Designing a nanobody against a SunI-like protein from Paenibacillus

The starting design is a 115-residue nanobody (VHH) directed at a Paenibacillus protein, the sublancin immunity protein SunI-like PH domain-containing protein. All structures and binding effects described here are predicted by computation, and none is measured in a lab.

Target sequence: MLGITVARKGDQLVIRWQLTKVEIPLEQIVSVIEDATYAGEIKDAIRIGLPQGTTDRIVIRTKDAAYLLFTTNAQSILTNINQYRDEYFKASS

Starting nanobody: QLQLVESGGGLVQAGGSMRLSCAASRNIAYQPVGWHRQAPGKQRELVAKILADRILYADSVKGRFTISRDNTKNTVYLQMNSLKVEDTAVYYCAALVSSEKRHYWGQGTQVTVSS

Backbone model:
């Protein structure tokens, strides 16, 4: 209930955490990687979630910004984001 | 307005290679871009498309064709190897501008593969 969720809204990836909502155009996503480090080496990333009580870190790099997600559900989130990207890509012809 | 201009087509013997270029009038680095082809009497079909690290090929060209791009030149390429007579078609470049919900198309370049 307090974790990060992701969804697709049209051509946007929607990331929600508590009262925070971030929308990212799917076409602008460059990479989505689970970070093997704590991700403290990523400067100026937009942080979503709190490291306290979370085990996983996801870095989303886009045209305009990098996002660092603190979660315990990295595999589910990665799978969903990449599914949204694949669906957008396949439909964009 | 976005303009797309294909070049590089021509006549080539079967088994040969050819590289097509699609030059865009402005930045298309964050747009889905694809190559389509239309053979005489056939419906236009997708050949390959690219967006970021996503690439998709039609089954008929996998292993023979490679799509790539050079964002510094606003250009997308199609490298065609091991060409077959059935690859003969007009090849079109298309880009989706999602803010306009519109595909832009080039005028096409003819590829003719002789046996």

Numbering runs sequentially along each chain, with no antibody scheme. The nanobody sits mainly against the target's C-terminal helix and the tail after it. In CDR2, K49, L51, R54 and L56 gather around target F89, and K49 also hydrogen-bonds to the target backbone. Binder D53 forms a salt bridge with target R85, while binder R54 forms one with target D86 and hydrogen-bonds to N82.

In CDR1, Y30 rests against target K63 and P32 against target S92. CDR3 meets the target's tail, S92 and S93, through L96 and H103, and its S98 hydrogen-bonds to target E27. Each round below starts from the best design so far and is compared with it. All replacements are in the binder.

1. Q31H outperforms the starting design in silico and is carried forward. The glutamine at this CDR1 position has no stable contact with the target, whereas histidine just reaches target E27. An imidazole can donate a hydrogen bond to a carboxylate, so it is a reasonable neighbor for glutamate, although so faint a contact explains the gain only in part.

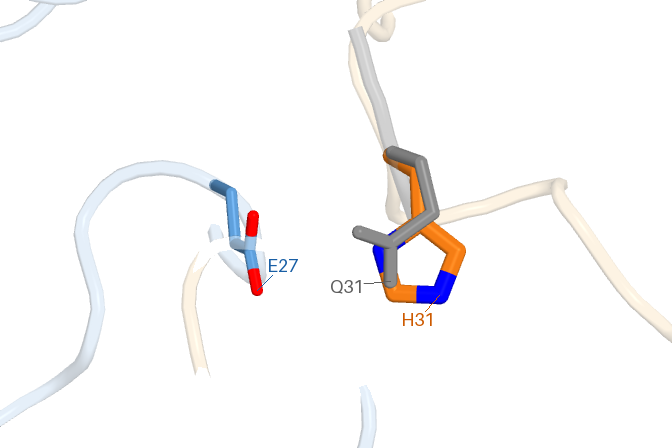
Q31H beside target E27, with the old side chain in gray, the new one in orange and the target in blue. Only one of the repeated predictions is pictured each time, with dashes for its possible hydrogen bonds; the description keeps to bonds found in a majority of the models.

2. With P32I/H103Q, the modelled interaction gets stronger, and both replacements are kept. In CDR1, proline lies against target Y88 and S92, while isoleucine lies against Y88 and F89, an aromatic pair well suited to a branched hydrocarbon. In CDR3, the hydrogen bond from position 103 moves from the backbone of target S92 to S93. Elsewhere, binder H31 gains a hydrogen bond to target E27, binder S98 switches from target E27 to D11, and binder L96 leaves target S92. Better hydrophobic packing is a plausible cause, but neither replacement can be credited separately.

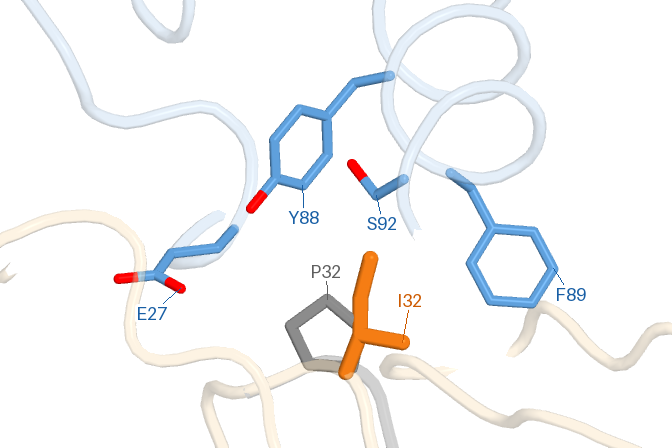
P32I with target E27, Y88, F89 and S92.

3. Predicted affinity is far lower for L51I/V97P, so the pair is dropped. Leucine 51 in CDR2 contacts target E27, Y88 and F89, but isoleucine, which branches closer to the backbone, misses Y88. Binder I32 also loses that tyrosine, and the hydrogen bonds from binder H31 and S98 disappear, though binder A52 now meets target V30. Position 97 in CDR3 has no lasting contact before or after, yet proline could reshape the loop. Either replacement, or both, may be responsible.

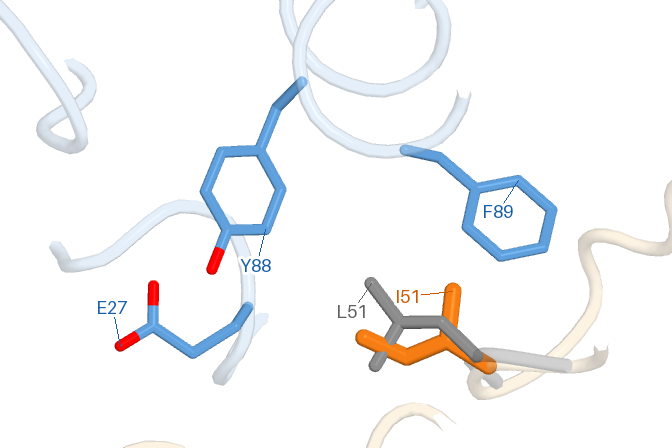
L51I with target E27, Y88 and F89.

4. Y30N is disfavored by the calculation and is set aside. In the best design so far, this CDR1 tyrosine spreads across target Q28, V30 and K63. Asparagine still reaches Q28 and K63 but loses the valine. A small polar amide is probably a poor substitute for a broad ring lying over nonpolar surface.

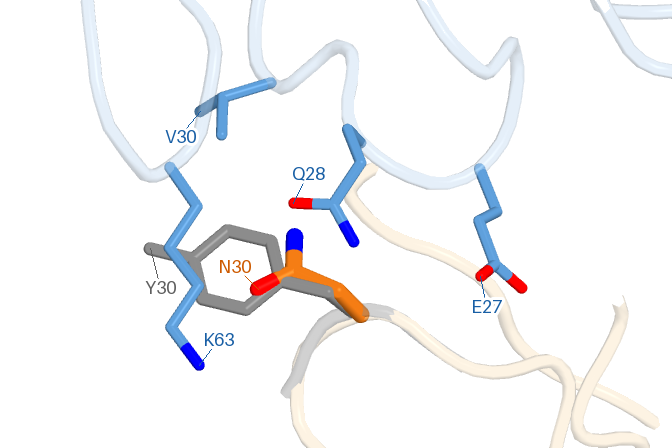
Y30N with target E27, Q28, V30 and K63.

5. S98K leaves predicted affinity about the same, and serine stays. Lysine at this CDR3 position turns the hydrogen bond with target D11 into a salt bridge and also leans against target Y88. Meanwhile, binder I32 trades target Y88 for S92, and binder H31 loses its bond to target E27. The gains and losses may cancel, and a salt bridge often adds little because both charges must shed water to form it.

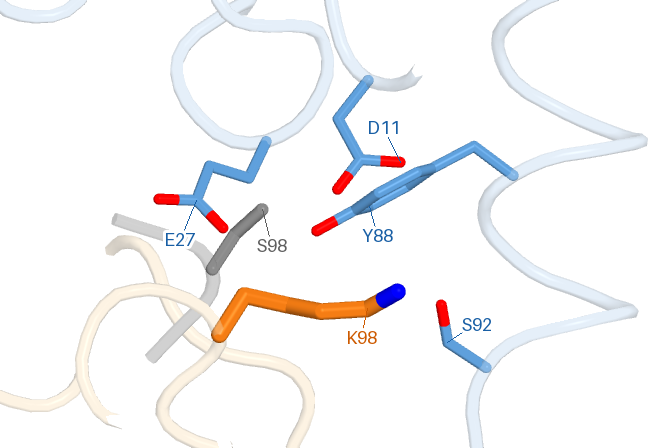
S98K with target D11, E27, Y88 and S92.

6. R54I underperforms by a wide margin in silico and is discarded. This CDR2 arginine hydrogen-bonds to target N82, pairs with D86, and lies along R85 and F89. Isoleucine keeps only the packing against R85 and F89, and binder H31, I32 and L51 lose contacts as well. The arginine's polar interactions appear to be worth much more than any relief from removing a positive charge next to target R85.

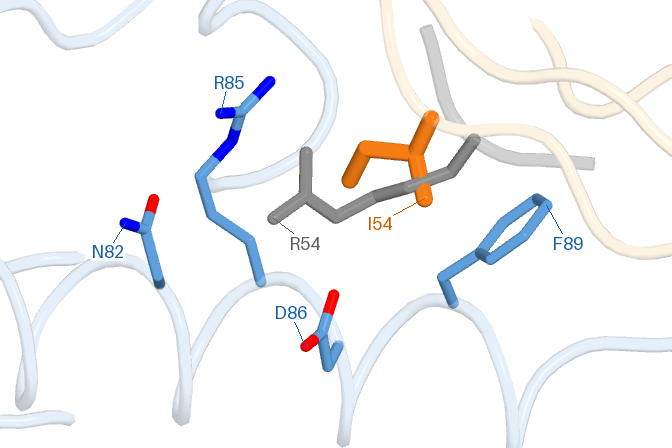
R54I with target N82, R85, D86 and F89.

7. By the model, H31N is about as likely to bind as the best design so far, which keeps its histidine. Asparagine gives up the hydrogen bond to target E27 and finds no stable partner, while binder S98 shifts from target D11 to E27. The serine may be compensating, or the histidine's bond may simply contribute little in this setting.

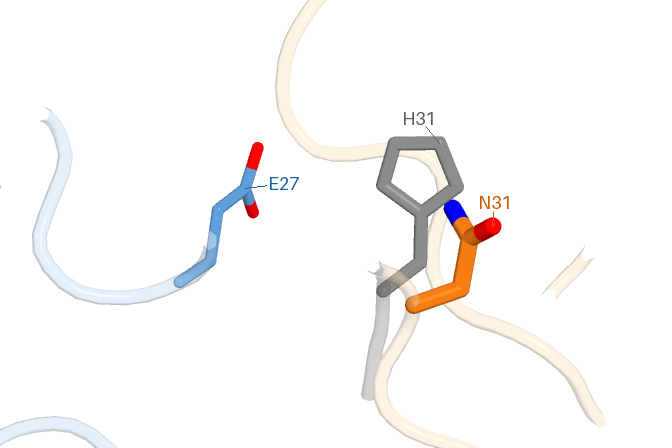
H31N with target E27.

8. With Y30L, the modelled interaction gets much weaker, and tyrosine is retained. Like asparagine, leucine contacts target Q28 and K63 but misses V30. Binder H31 also loses its bond to target E27, and binder S98 moves from target D11 to E27. Hydrophobicity alone seems insufficient at position 30, which suggests that the tyrosine's reach and flat shape matter. The contacts do not clearly explain why leucine fares worse than asparagine.

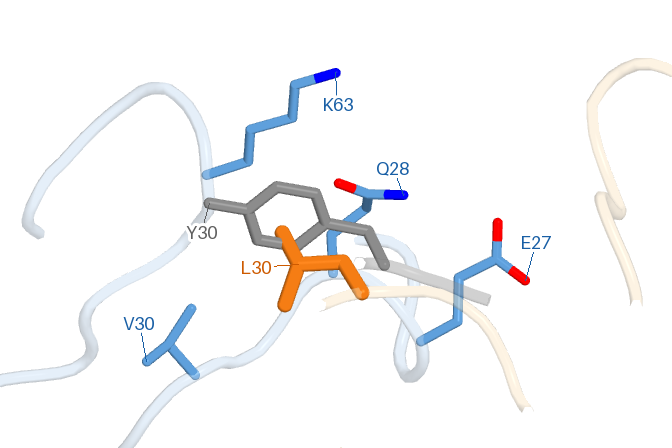
Y30L with target E27, Q28, V30 and K63.

9. The calculation strongly disfavors I32L/R54Y, and neither replacement is kept. Leucine 32 holds on to target F89 but leaves Y88 for the tail residues S92 and S93. Tyrosine 54 lies along target R85, D86 and F89 and hydrogen-bonds to D86, but the salt bridge and the bond to N82 are gone. Both the aromatic packing and the charge pairing change, so this round alone cannot divide the cost between them.

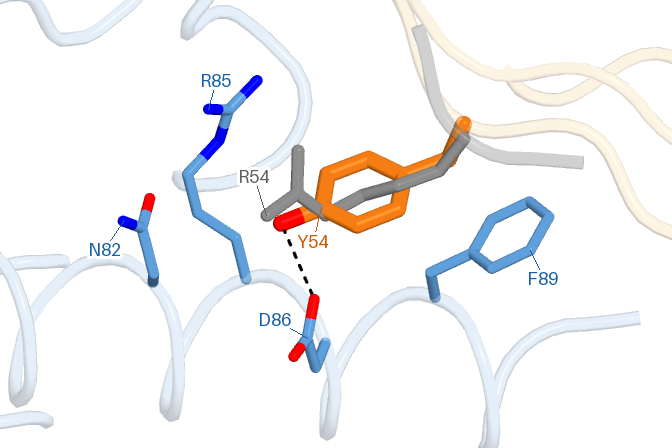
R54Y, from I32L/R54Y, with target N82, R85, D86 and F89.

10. R54Y on its own lowers predicted affinity and is not adopted. The ring covers target R85, D86 and F89 without reproducing the arginine's hydrogen bond to N82 or its salt bridge to D86. Packing apparently cannot make up for these. The loss is smaller than in round 9, which suggests that I32L adds a penalty there, perhaps by leaving target Y88.

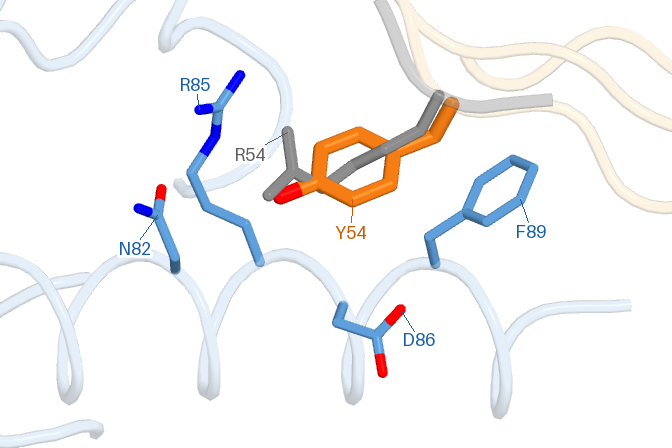
R54Y with target N82, R85, D86 and F89.

11. I32A/R54E is far less likely to bind, by the model, and is dropped. The variant cannot be placed reliably on the target, so its contacts are unknown. On chemical grounds, alanine removes most of the side chain that meets target Y88 and F89, and glutamate would put a negative charge beside target D86. Either could contribute.

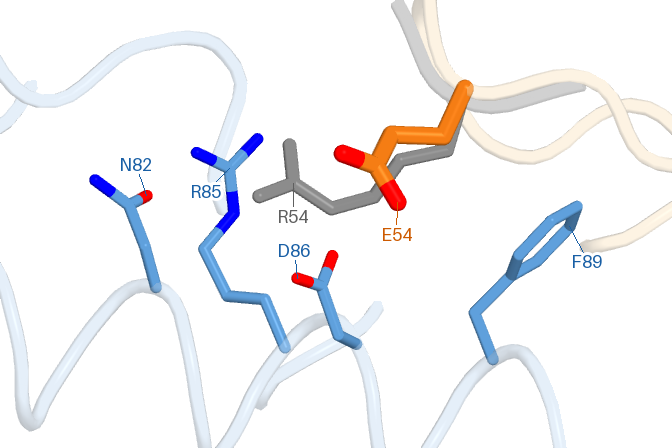
R54E, with the variant laid onto the earlier design's pose, near target N82, R85, D86 and F89.

12. L51R/R54F underperforms heavily in silico, leaving the best design so far unchanged. Again the model settles on no trustworthy binding arrangement, so only the old contacts offer clues. Arginine 51 would bring a charge to where leucine meets target Y88 and F89, even if target E27 is a possible partner. Phenylalanine 54 has no polar group to offer target N82 or D86.

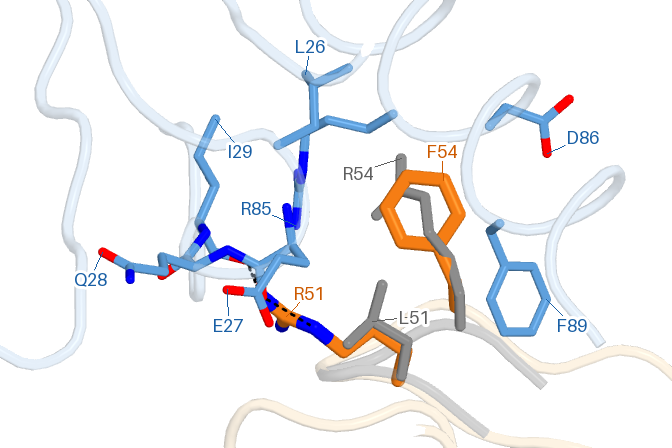
L51R/R54F with target residues including E27, R85, D86 and F89.

13. I50W makes essentially no difference to the modelled interaction, so isoleucine remains. Both side chains only graze target F89. Although this CDR2 position lies between the interface residues K49 and L51, its side chain probably points mostly away from the target, so the extra bulk finds nothing new to contact there.

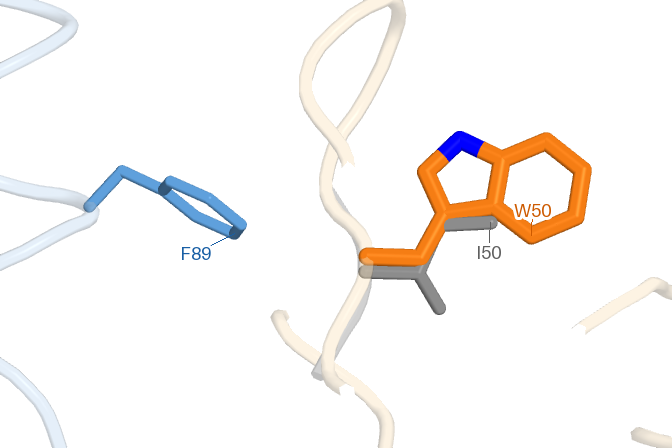
I50W with target F89.

14. For R54K/L56D, predicted affinity is much lower, and the pair is rejected. Lysine preserves the positive charge and lies against target R85, D86 and F89, yet it forms neither the D86 salt bridge nor the N82 hydrogen bond. Its amine may be unable to span partners as arginine's broad guanidinium does. Aspartate 56, also in CDR2, still touches target F89 but offers the ring a carboxylate where leucine offers hydrocarbon. Both are plausible costs that cannot be separated here.

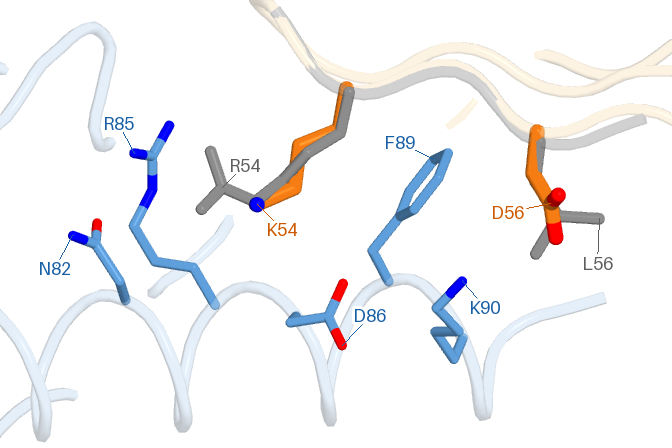
R54K/L56D with target N82, R85, D86, F89 and K90.

15. S98G is favored by the calculation and joins the best design so far. The serine's hydrogen bond to target D11 gives way to a bond from the glycine backbone to target E27. Glycine allows backbone angles that other residues resist, and it may let CDR3 settle against the glutamate. Taken with S98K, this suggests that the fit of the loop matters more here than reaching target D11.

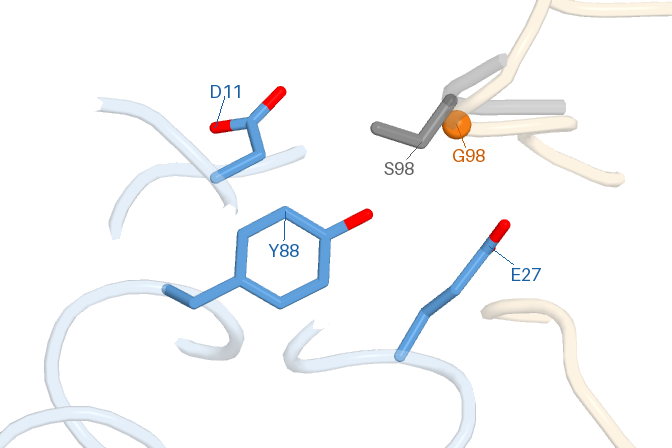
S98G with target D11, E27 and Y88.

16. Y30R/Q103D makes the modelled interaction far weaker and is not carried forward. No dependable placement emerges from which to read new contacts. Arginine removes the ring that covers target Q28, V30 and K63, and would set a positive charge near that lysine. Aspartate 103 cannot donate a side-chain hydrogen bond as glutamine can, which may cost the link to the backbone of target S93. The share of each is unknown.

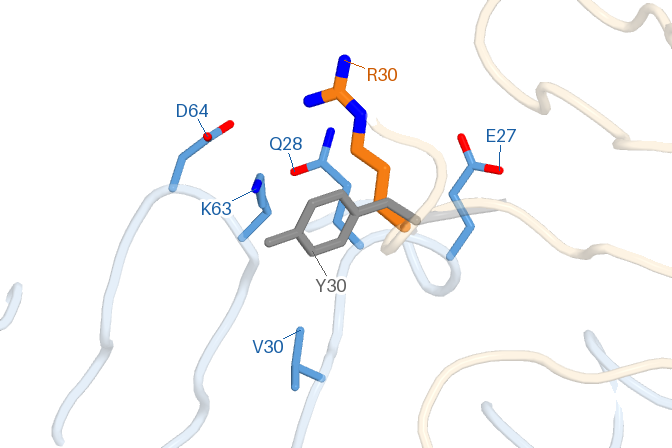
Y30R with target E27, Q28, V30, K63 and D64.

17. R54Y, now with G98 in place, again underperforms in silico, and arginine stays. Tyrosine lies against target R85, D86 and F89, and this time it also hydrogen-bonds to the backbone of N82. The salt bridge to D86 is still missing, which supports the inference that charge pairing is an important part of what arginine provides.

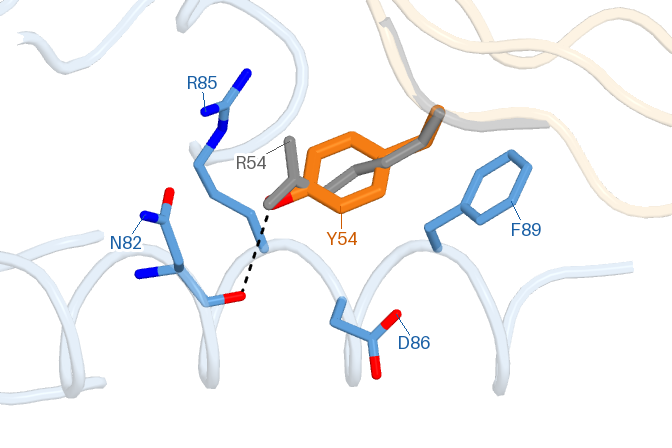
R54Y in the G98 design, with target N82, R85, D86 and F89.

The best design overall comes from round 15 and carries Q31H/P32I/S98G/H103Q. It far outperforms the starting design in silico, and its interface is predicted with confidence.

Final nanobody: QLQLVESGGGLVQAGGSMRLSCAASRNIAYHIVGWHRQAPGKQRELVAKILADRILYADSVKGRFTISRDNTKNTVYLQMNSLKVEDTAVYYCAALVGSEKRQYWGQGTQVTVSS

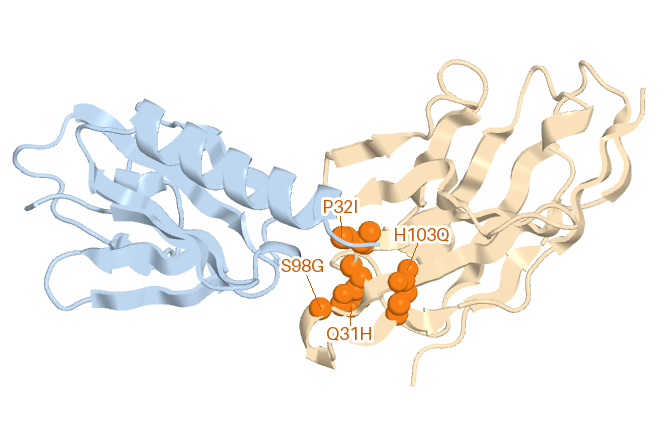
The whole final complex, with the target in pale blue, the binder in pale orange and the side chains that differ from the start as orange spheres.

The predictions favor a binder that covers target Y88 and F89 with well-fitted aliphatic side chains: isoleucine at 32 and leucine at 51 and 56. Variants that alter their branching, size or charge all fare much worse, although each also carries a second replacement. The clearest single-position preferences are arginine at binder 54, which engages target N82 and D86 together, and tyrosine at binder 30, which spans target Q28, V30 and K63. Binder K49 and D53 add hydrogen bonds to the target backbone and a salt bridge to target R85, though neither is tested by replacement.

Around that core, the calculation favors glycine at binder 98, whose backbone bonds to target E27, and histidine at 31, where asparagine does about as well. Glutamine at binder 103 reaches the target's tail, but its benefit is seen only together with I32. Extra bulk at binder 50 and a salt bridge to target D11 bring no predicted gain. By the model, the things to avoid are giving up the ring at binder 30, trading the polar contacts of binder R54 for packing alone, and probably placing charged side chains against target F89.